# Recognition of a DUF4144 family protein by a nanobody

Target, a DUF4144 family protein from an unclassified Pseudoalteromonas: MAKKPYPRLLVLDQSIEFIDSEETFNDSLHGLDEATKRDTFYILEDGQCFDLAGNKVTTLGMAELTALVQQQLIAEGQCCVSKLQLQDVSQAFSLLSEWA

Starting nanobody (VHH): QVQLQESGGGLVQAGSSLRLACAATGSFSSILTSGWYRQAPGKQRGMVAIINSGGRTKYADSVKGRFTISRDNAKNTVYLQMNSLKPEDTATYYCHAIALIDSGNGLILYHYWGQGTQVTVSS

The two are predicted to dock like this:
Amino acid sequence: MAKKPYPRLLVLDQSIEFIDSEETFNDSLHGLDEATKRDTFYILEDGQCFDLAGNKVTTLGMAELTALVQQQLIAEGQCCVSKLQLQDVSQAFSLLSEWA
Amino acid sequence: QVQLQESGGGLVQAGSSLRLACAATGSFSSILTSGWYRQAPGKQRGMVAIINSGGRTKYADSVKGRFTISRDNAKNTVYLQMNSLKPEDTATYYCHAIALIDSGNGLILYHYWGQGTQVTVSS
């Protein structure tokens, strides 16, 4: 069966963003230079990671995912998240979807 | 563990106001996002209003301008002020919170729900 294409998490410029549609995904990528696009990847609900060409890339570790999510939560005005430890990728989706 | 207790629901006439409160008690380090969801018979539970630990808020379009969410971090309580109530606001209102629990090796998040409080708005 084909994988669900959305929602996904877009990792771009050391930030992470919840994306619920192709339109929003394309809007977030609009105007980026080629160097930035080469380093950009997205994460599906099962944790698999893909580059913008759709090639599977190395899965992001929980420590790295946690750090990205912490930074985004701080940017969204949450406090006291520096010791947060994500237990799975689904927690990242749930936290980031609330403010998307 | 965390318990959420809602209060303030009831039966009111259209145009009236109600204030809901949700107190969080138990063993937790902090509350990140909390808020209110509602469910009417035959409908899915939907977000009404949420507020994060820094005070940022988000509202469903159907309640913007009429409902106000606020939180008192000292009391671990979130409030929903509901003004200009309409019959279509009739629903069971559920408190939701994301709590951080100290595992001894870091803070782990959990989602908690209250049991619900009924709000009925008659025309």

The site lay near the target's C-terminus. The nanobody's CDR1 and CDR2 loops met target Glu76 to Val81, Glu98 and Trp99, while CDR3 paired with the backbone of target Lys83 and Gln85 and reached the helix bearing Gln91, Ser94 and Leu95.

Every structure and binding effect described here was computed, not measured. Numbering is sequential along each chain, with no antibody scheme, and residues belong to the binder unless assigned to the target. Each variant was compared with its parent, the best design up to that point.

## 1. p.Thr33Ile, p.Ser53Asn and p.Leu107Asp

Thr33 in CDR1 had hydrogen-bonded to target Gln78 and Glu98, Ser53 in CDR2 to target Gln78 and Cys79, and Leu107 in CDR3, backbone to backbone, to target Lys83 and Gln85. Once these replacements were made, binding was expected to increase, and the variant became the parent.

Ile33 gave up its hydrogen bonds and lay against target Glu98 and Trp99. Asn53 and Asp107 kept their predecessors' bonds, and Tyr37 gained one to target Glu98. Nonpolar cover for the tryptophan may have helped, but no replacement was isolated.

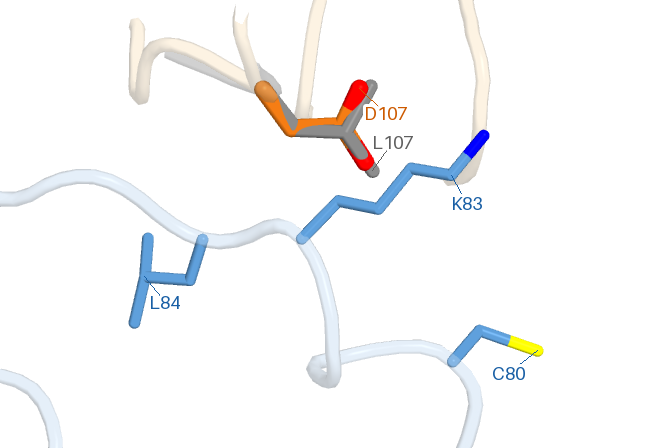
Replacement p.Leu107Asp, with the old side chain gray, the new one orange, and target Cys80, Lys83 and Leu84 blue. Throughout, dashed lines are the polar contacts of just the one model drawn; the discussion ignores those that don't recur across predictions.

## 2. p.Asp107Ser

Asp107 held the backbone pairing and rested against target Lys83. The binder with serine here was predicted to underperform the parent by a wide margin. No reliable binding geometry emerged, leaving the cause unclear, since serine can in principle make the same backbone bonds.

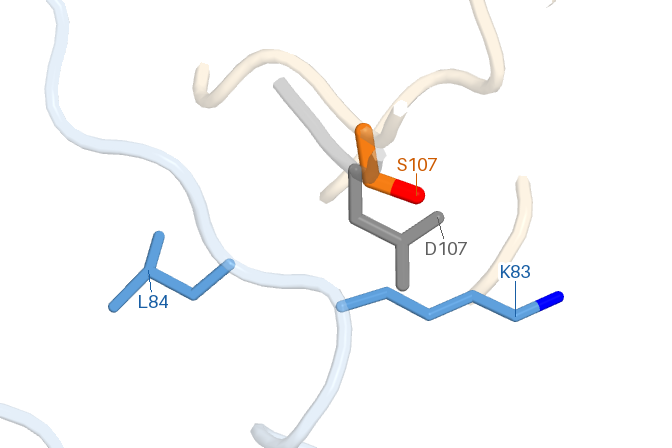
Replacement p.Asp107Ser with target Lys83 and Leu84.

## 3. p.Asp102Pro, p.Ile108Lys and p.His111Asn

In CDR3, Asp102 had no persistent partner, Ile108 touched target Gln87, and His111 grazed target Ser94. The variant was modelled as a worse binder than the parent.

Lys108 still reached target Gln87, while Pro102 and Asn111 made no lasting contact. Proline might have constrained the loop unfavorably, but the contacts identified no cause.

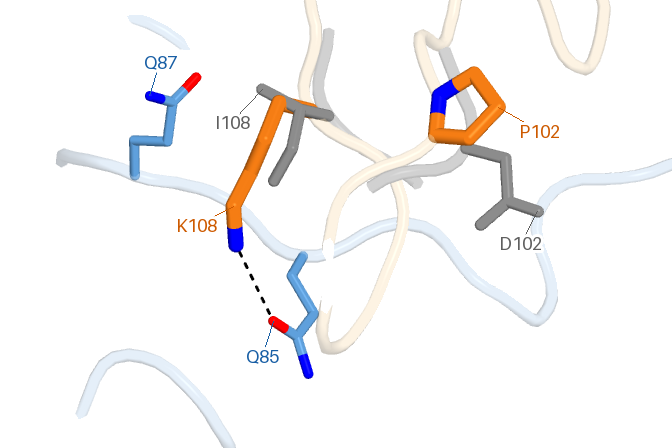
Replacements p.Ile108Lys and p.Asp102Pro with target Gln85 and Gln87.

## 4. p.Leu100Tyr

Leu100 in CDR3 lightly brushed target Cys80 and Leu84. The verdict on tyrosine was that predicted binding deteriorated sharply. The complex could not be modelled with confidence; perhaps the larger, more rigid side chain did not fit beside the target loop.

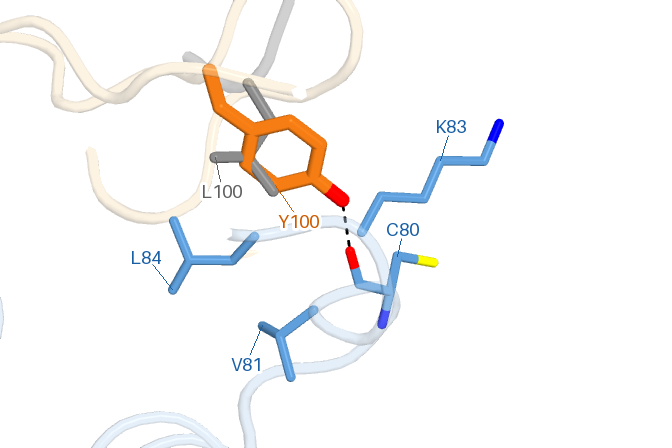
Replacement p.Leu100Tyr with target Cys80, Val81, Lys83 and Leu84.

## 5. p.Gly106Val

Gly106 in CDR3 only skimmed target Lys83 and Gln85. Replacing it with valine improved predicted binding, and this variant became the parent.

Val106 settled against target Gln85 and Asp102 formed a salt bridge with target Lys83, although Asn105 lost its backbone hydrogen bond to target Gln85. The branched side chain probably added contact surface and steadied the loop.

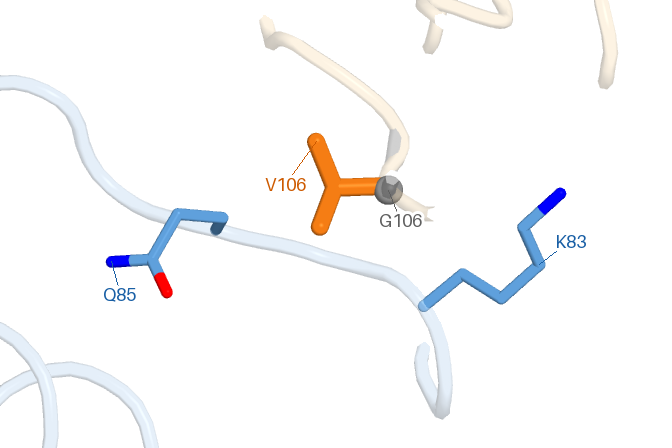
Replacement p.Gly106Val with target Lys83 and Gln85.

## 6. p.Gly54Ala

Gly54 in CDR2 made marginal contact with target Gly77. The alanine variant was classed as neutral for predicted affinity and was not retained.

Ala54 met target Gly77 and Gln78, and Leu32 reached target Val81. However, Leu32 and Asn53 lost backbone hydrogen bonds to target Gln78, and Asn52 lost its bond to target Glu76. Gains and losses apparently cancelled.

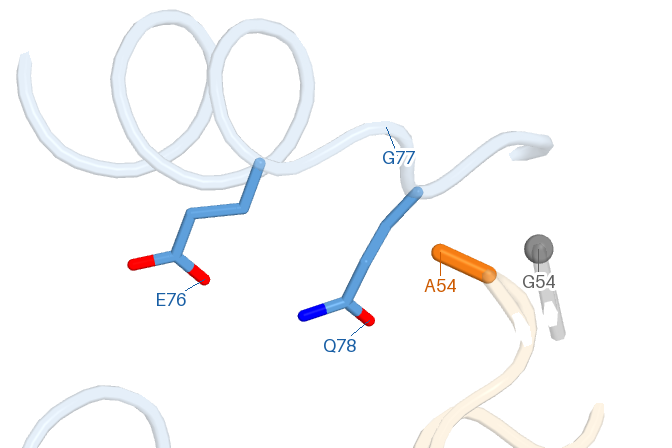
Replacement p.Gly54Ala with target Glu76, Gly77 and Gln78.

## 7. p.Asn53His

Asn53 hydrogen-bonded to target Gln78 and the backbone of target Cys79. With histidine in its place, binding was expected to decrease relative to the parent.

His53 touched target Cys79 but kept only the hydrogen bond from its own backbone to target Gln78. The ring probably could not reproduce the bonding geometry of the smaller asparagine or serine.

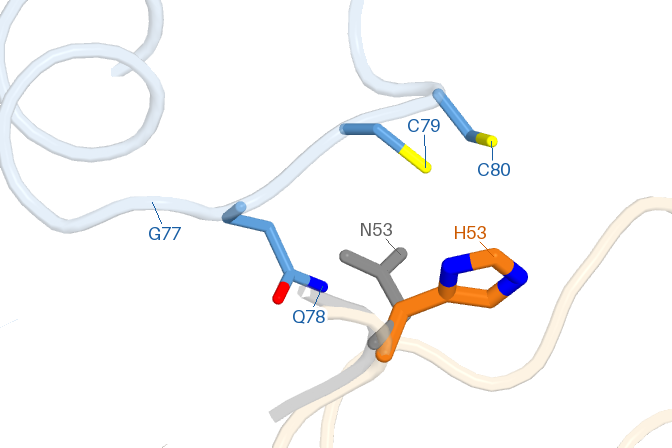
Replacement p.Asn53His with target Gly77, Gln78, Cys79 and Cys80.

## 8. p.Ile51Gln

Ile51 in CDR2 scarcely reached target Trp99. The binder with glutamine was predicted to match the parent, which was kept. Gln51 was just as peripheral, which probably explains why the added polarity mattered little.

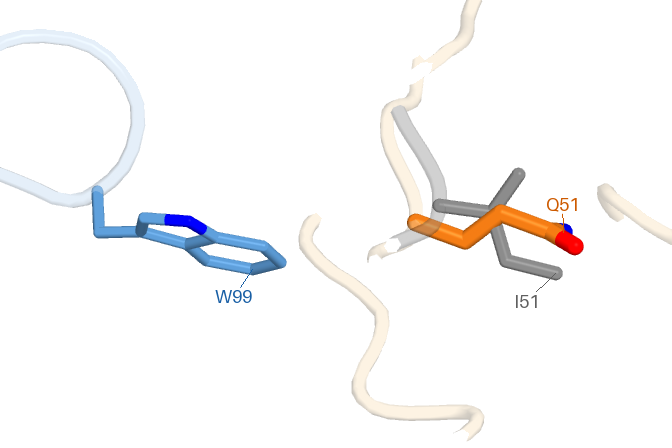
Replacement p.Ile51Gln with target Trp99.

## 9. p.Ile33Ala, p.Lys58Arg and p.Ile108Gly

Ile33 lay against target Glu98 and Trp99, and Ile108 against target Gln87. Lys58 in CDR2 touched target Trp99 and bonded to the backbone of target Ala100. Toward this target, the variant was computed to be a worse binder than the parent.

Arg58 stayed on target Trp99 and bonded to the backbone of target Glu98, but Ala33 and Gly108 made only glancing contacts. Removing both bulky nonpolar side chains plausibly caused the loss.

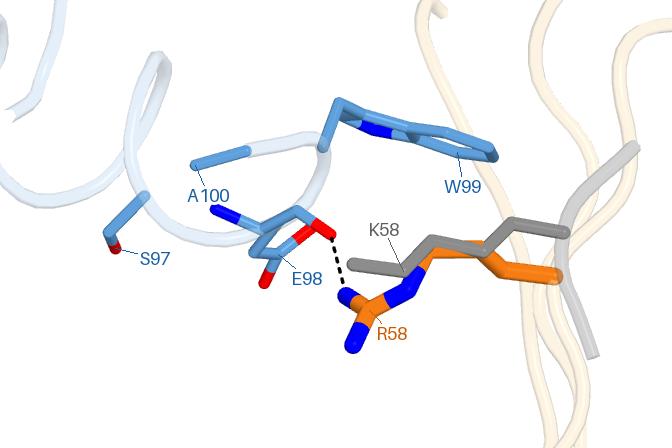
Replacement p.Lys58Arg with target Ser97, Glu98, Trp99 and Ala100.

## 10. p.Asn52Val, p.Arg56Tyr and p.Leu109Ile

In CDR2, Asn52 bonded to the backbone of target Glu76, touched target Gln78 and, like Arg56, met target Trp99. Leu109 in CDR3 contacted target Gln91 and Leu95. The predicted result was a steep deterioration in binding.

Val52 and Tyr56 touched only target Trp99, with which Ile50 lost contact. Ile109 stayed on the helix but lacked leucine's backbone hydrogen bond to target Gln91. Weakening both ends of the site may have compounded the damage.

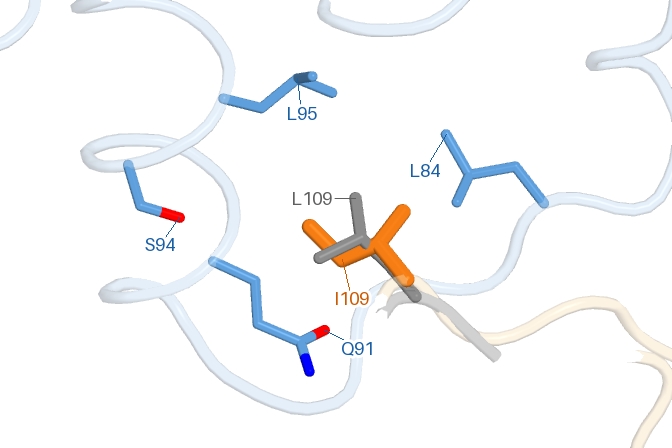
Replacement p.Leu109Ile with target Leu84, Gln91, Ser94 and Leu95.

## 11. p.Leu100Ile, p.Asp102Tyr and p.Asn105Phe

Leu100 bordered target Cys80 and Leu84, while Asp102 formed the salt bridge to target Lys83, which Asn105 grazed. Together the replacements greatly weakened predicted binding.

No dependable model of the complex resulted. Tyrosine cannot form the salt bridge, and the new aromatic rings may have disturbed CDR3, but the effects could not be separated.

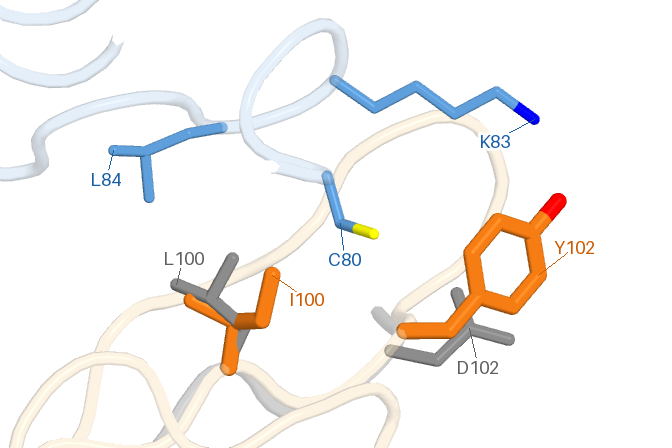
Replacements p.Leu100Ile and p.Asp102Tyr with target Cys80, Lys83 and Leu84.

## 12. p.His96Thr, p.Asp107Tyr and p.Ile108Leu

In CDR3, His96 brushed target Glu98, Asp107 paired with target Lys83 and Gln85, and Ile108 met target Gln87. The prediction classed this variant as strongly affinity-reducing.

Tyr107 and Leu108 preserved their predecessors' contacts, while Thr96 had no steady partner. Elsewhere, the Asp102 salt bridge, the His111 bond to target Ser94 and the Ile98 contact with target Glu98 disappeared, suggesting a wider shift of the loop.

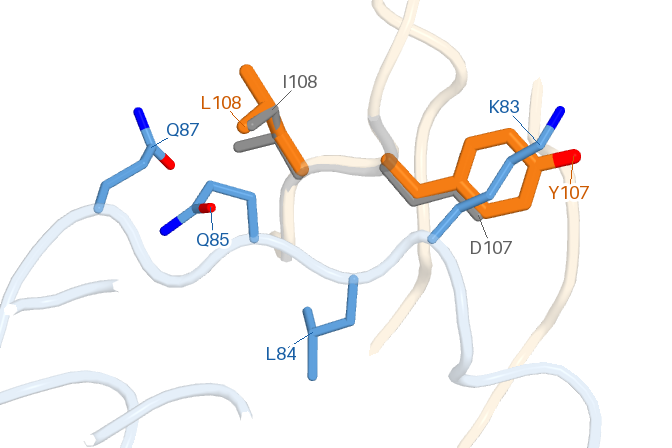
Replacements p.Asp107Tyr and p.Ile108Leu with target Lys83, Leu84, Gln85 and Gln87.

## 13. p.Asn52Asp, p.Thr57Ile and p.His111Lys

Asn52 bonded to target Glu76 and His111 to target Ser94, while Thr57 in CDR2 skirted target Trp99. After the replacements, binding was expected to stay level, so the parent remained.

Both bonds were lost, though Asp52 still touched target Gln78 and Trp99, and Ile57 stayed peripheral. A new Arg56 salt bridge to target Glu76 and a His96 hydrogen bond to target Glu98 may have compensated.

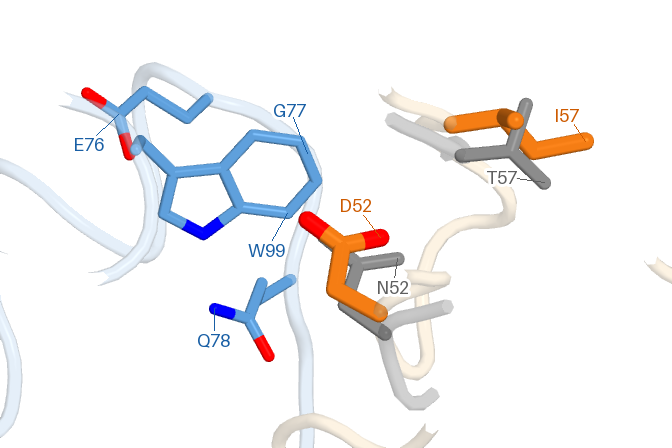
Replacements p.Asn52Asp and p.Thr57Ile with target Glu76, Gly77, Gln78 and Trp99.

## 14. p.Gly54Ala, p.Asn105Asp and p.Ile108Leu

Gly54 and Asn105 lightly touched target Gly77 and Lys83, respectively, and Ile108 rested on target Gln87. The binder with these replacements was predicted to outbind the parent and succeeded it.

Leu108 spanned target Gln85 and Gln87, Leu100 reached target Val81, and Ala54 repeated its trade of hydrogen bonds for packing. Asp105 stayed at the fringe of target Lys83, perhaps attracting its positive charge. Because Ala54 alone had been neutral, the gain probably involved the CDR3 replacements.

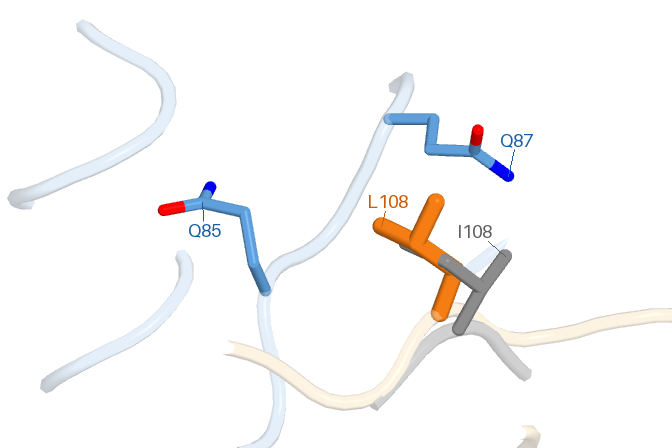
Replacement p.Ile108Leu with target Gln85 and Gln87.

## 15. p.Ile50Phe, p.Asn52Glu and p.His111Ser

Ile50 in CDR2 touched target Trp99, Asn52 touched target Gln78 and Trp99, and His111 grazed target Ser94. The variant was modelled as a far worse binder than the parent.

Phe50 met target Glu98 instead of Trp99, Glu52 gained a hydrogen bond to target Gln78, and Ser111 had no stable contact. A poorer fit around the tryptophan may have outweighed the new bond.

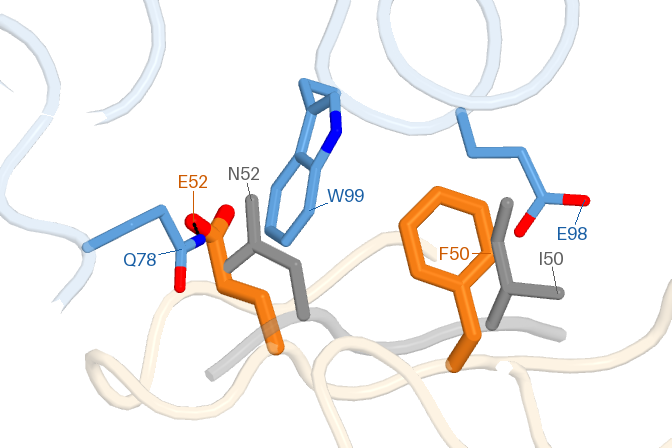
Replacements p.Asn52Glu and p.Ile50Phe with target Gln78, Glu98 and Trp99.

## 16. p.Leu109Val

Leu109 sat among target Leu84, Gln91 and Leu95. The finding for valine was that predicted binding held steady, and the parent was kept.

Val109 lost contact with both target leucines but retained its packing and backbone hydrogen bond with target Gln91. That attachment may matter more than side-chain reach.

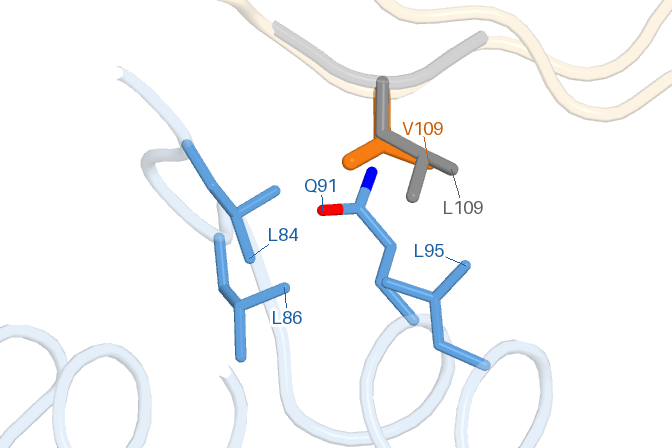
Replacement p.Leu109Val with target Leu84, Leu86, Gln91 and Leu95.

## 17. p.Asn52His, p.Leu100Val and p.Leu109Trp

Asn52 contacted target Gln78 and Trp99, Leu100 met target Val81, and Leu109 lay among target Leu84, Gln91 and Leu95. These replacements severely weakened predicted binding.

No trustworthy arrangement of the complex was found. Tryptophan may have crowded the target helix, although either accompanying replacement could also have been responsible.

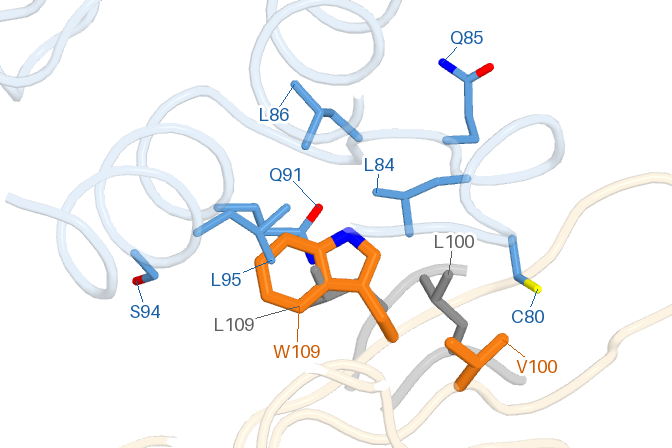
Replacements p.Leu109Trp and p.Leu100Val with target residues including Cys80, Leu84, Gln91 and Leu95.

## The resulting design

Variant 14 was the best overall: QVQLQESGGGLVQAGSSLRLACAATGSFSSILISGWYRQAPGKQRGMVAIINNAGRTKYADSVKGRFTISRDNAKNTVYLQMNSLKPEDTATYYCHAIALIDSGDVDLLYHYWGQGTQVTVSS

It carried p.Thr33Ile, p.Ser53Asn, p.Gly54Ala, p.Asn105Asp, p.Gly106Val, p.Leu107Asp and p.Ile108Leu. Its interface was modelled with confidence, and it was predicted to bind far better than the starting nanobody.

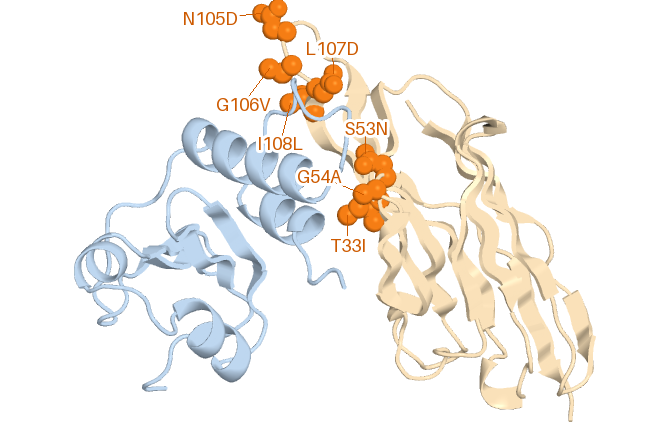
The final complex, with the target pale blue, the binder pale orange, and side chains that differ from the start as orange spheres.

## What the target wants from a binder

Around target Trp99, the predictions favored aliphatic Ile33 and Ile50, accompanied by Asn52 and Arg56. At target Gln78 and Cys79, they favored a compact hydrogen-bonding residue at binder position 53, with asparagine preferred to histidine.

In CDR3, they favored backbone pairing from Asp107 to target Lys83 and Gln85, flanked by aliphatic Val106 and Leu108, with acidic Asp102 opposite target Lys83. Only Val106 showed a predicted benefit on its own. Leucine or valine served at binder position 109, where both kept the backbone bond to target Gln91.

The predictions argued against serine at binder position 107 and tyrosine at 100. Less certainly, because the replacements came in groups, they also discouraged trimming positions 33 and 108, removing the charge at 102, and adding aromatic bulk to CDR2 or CDR3.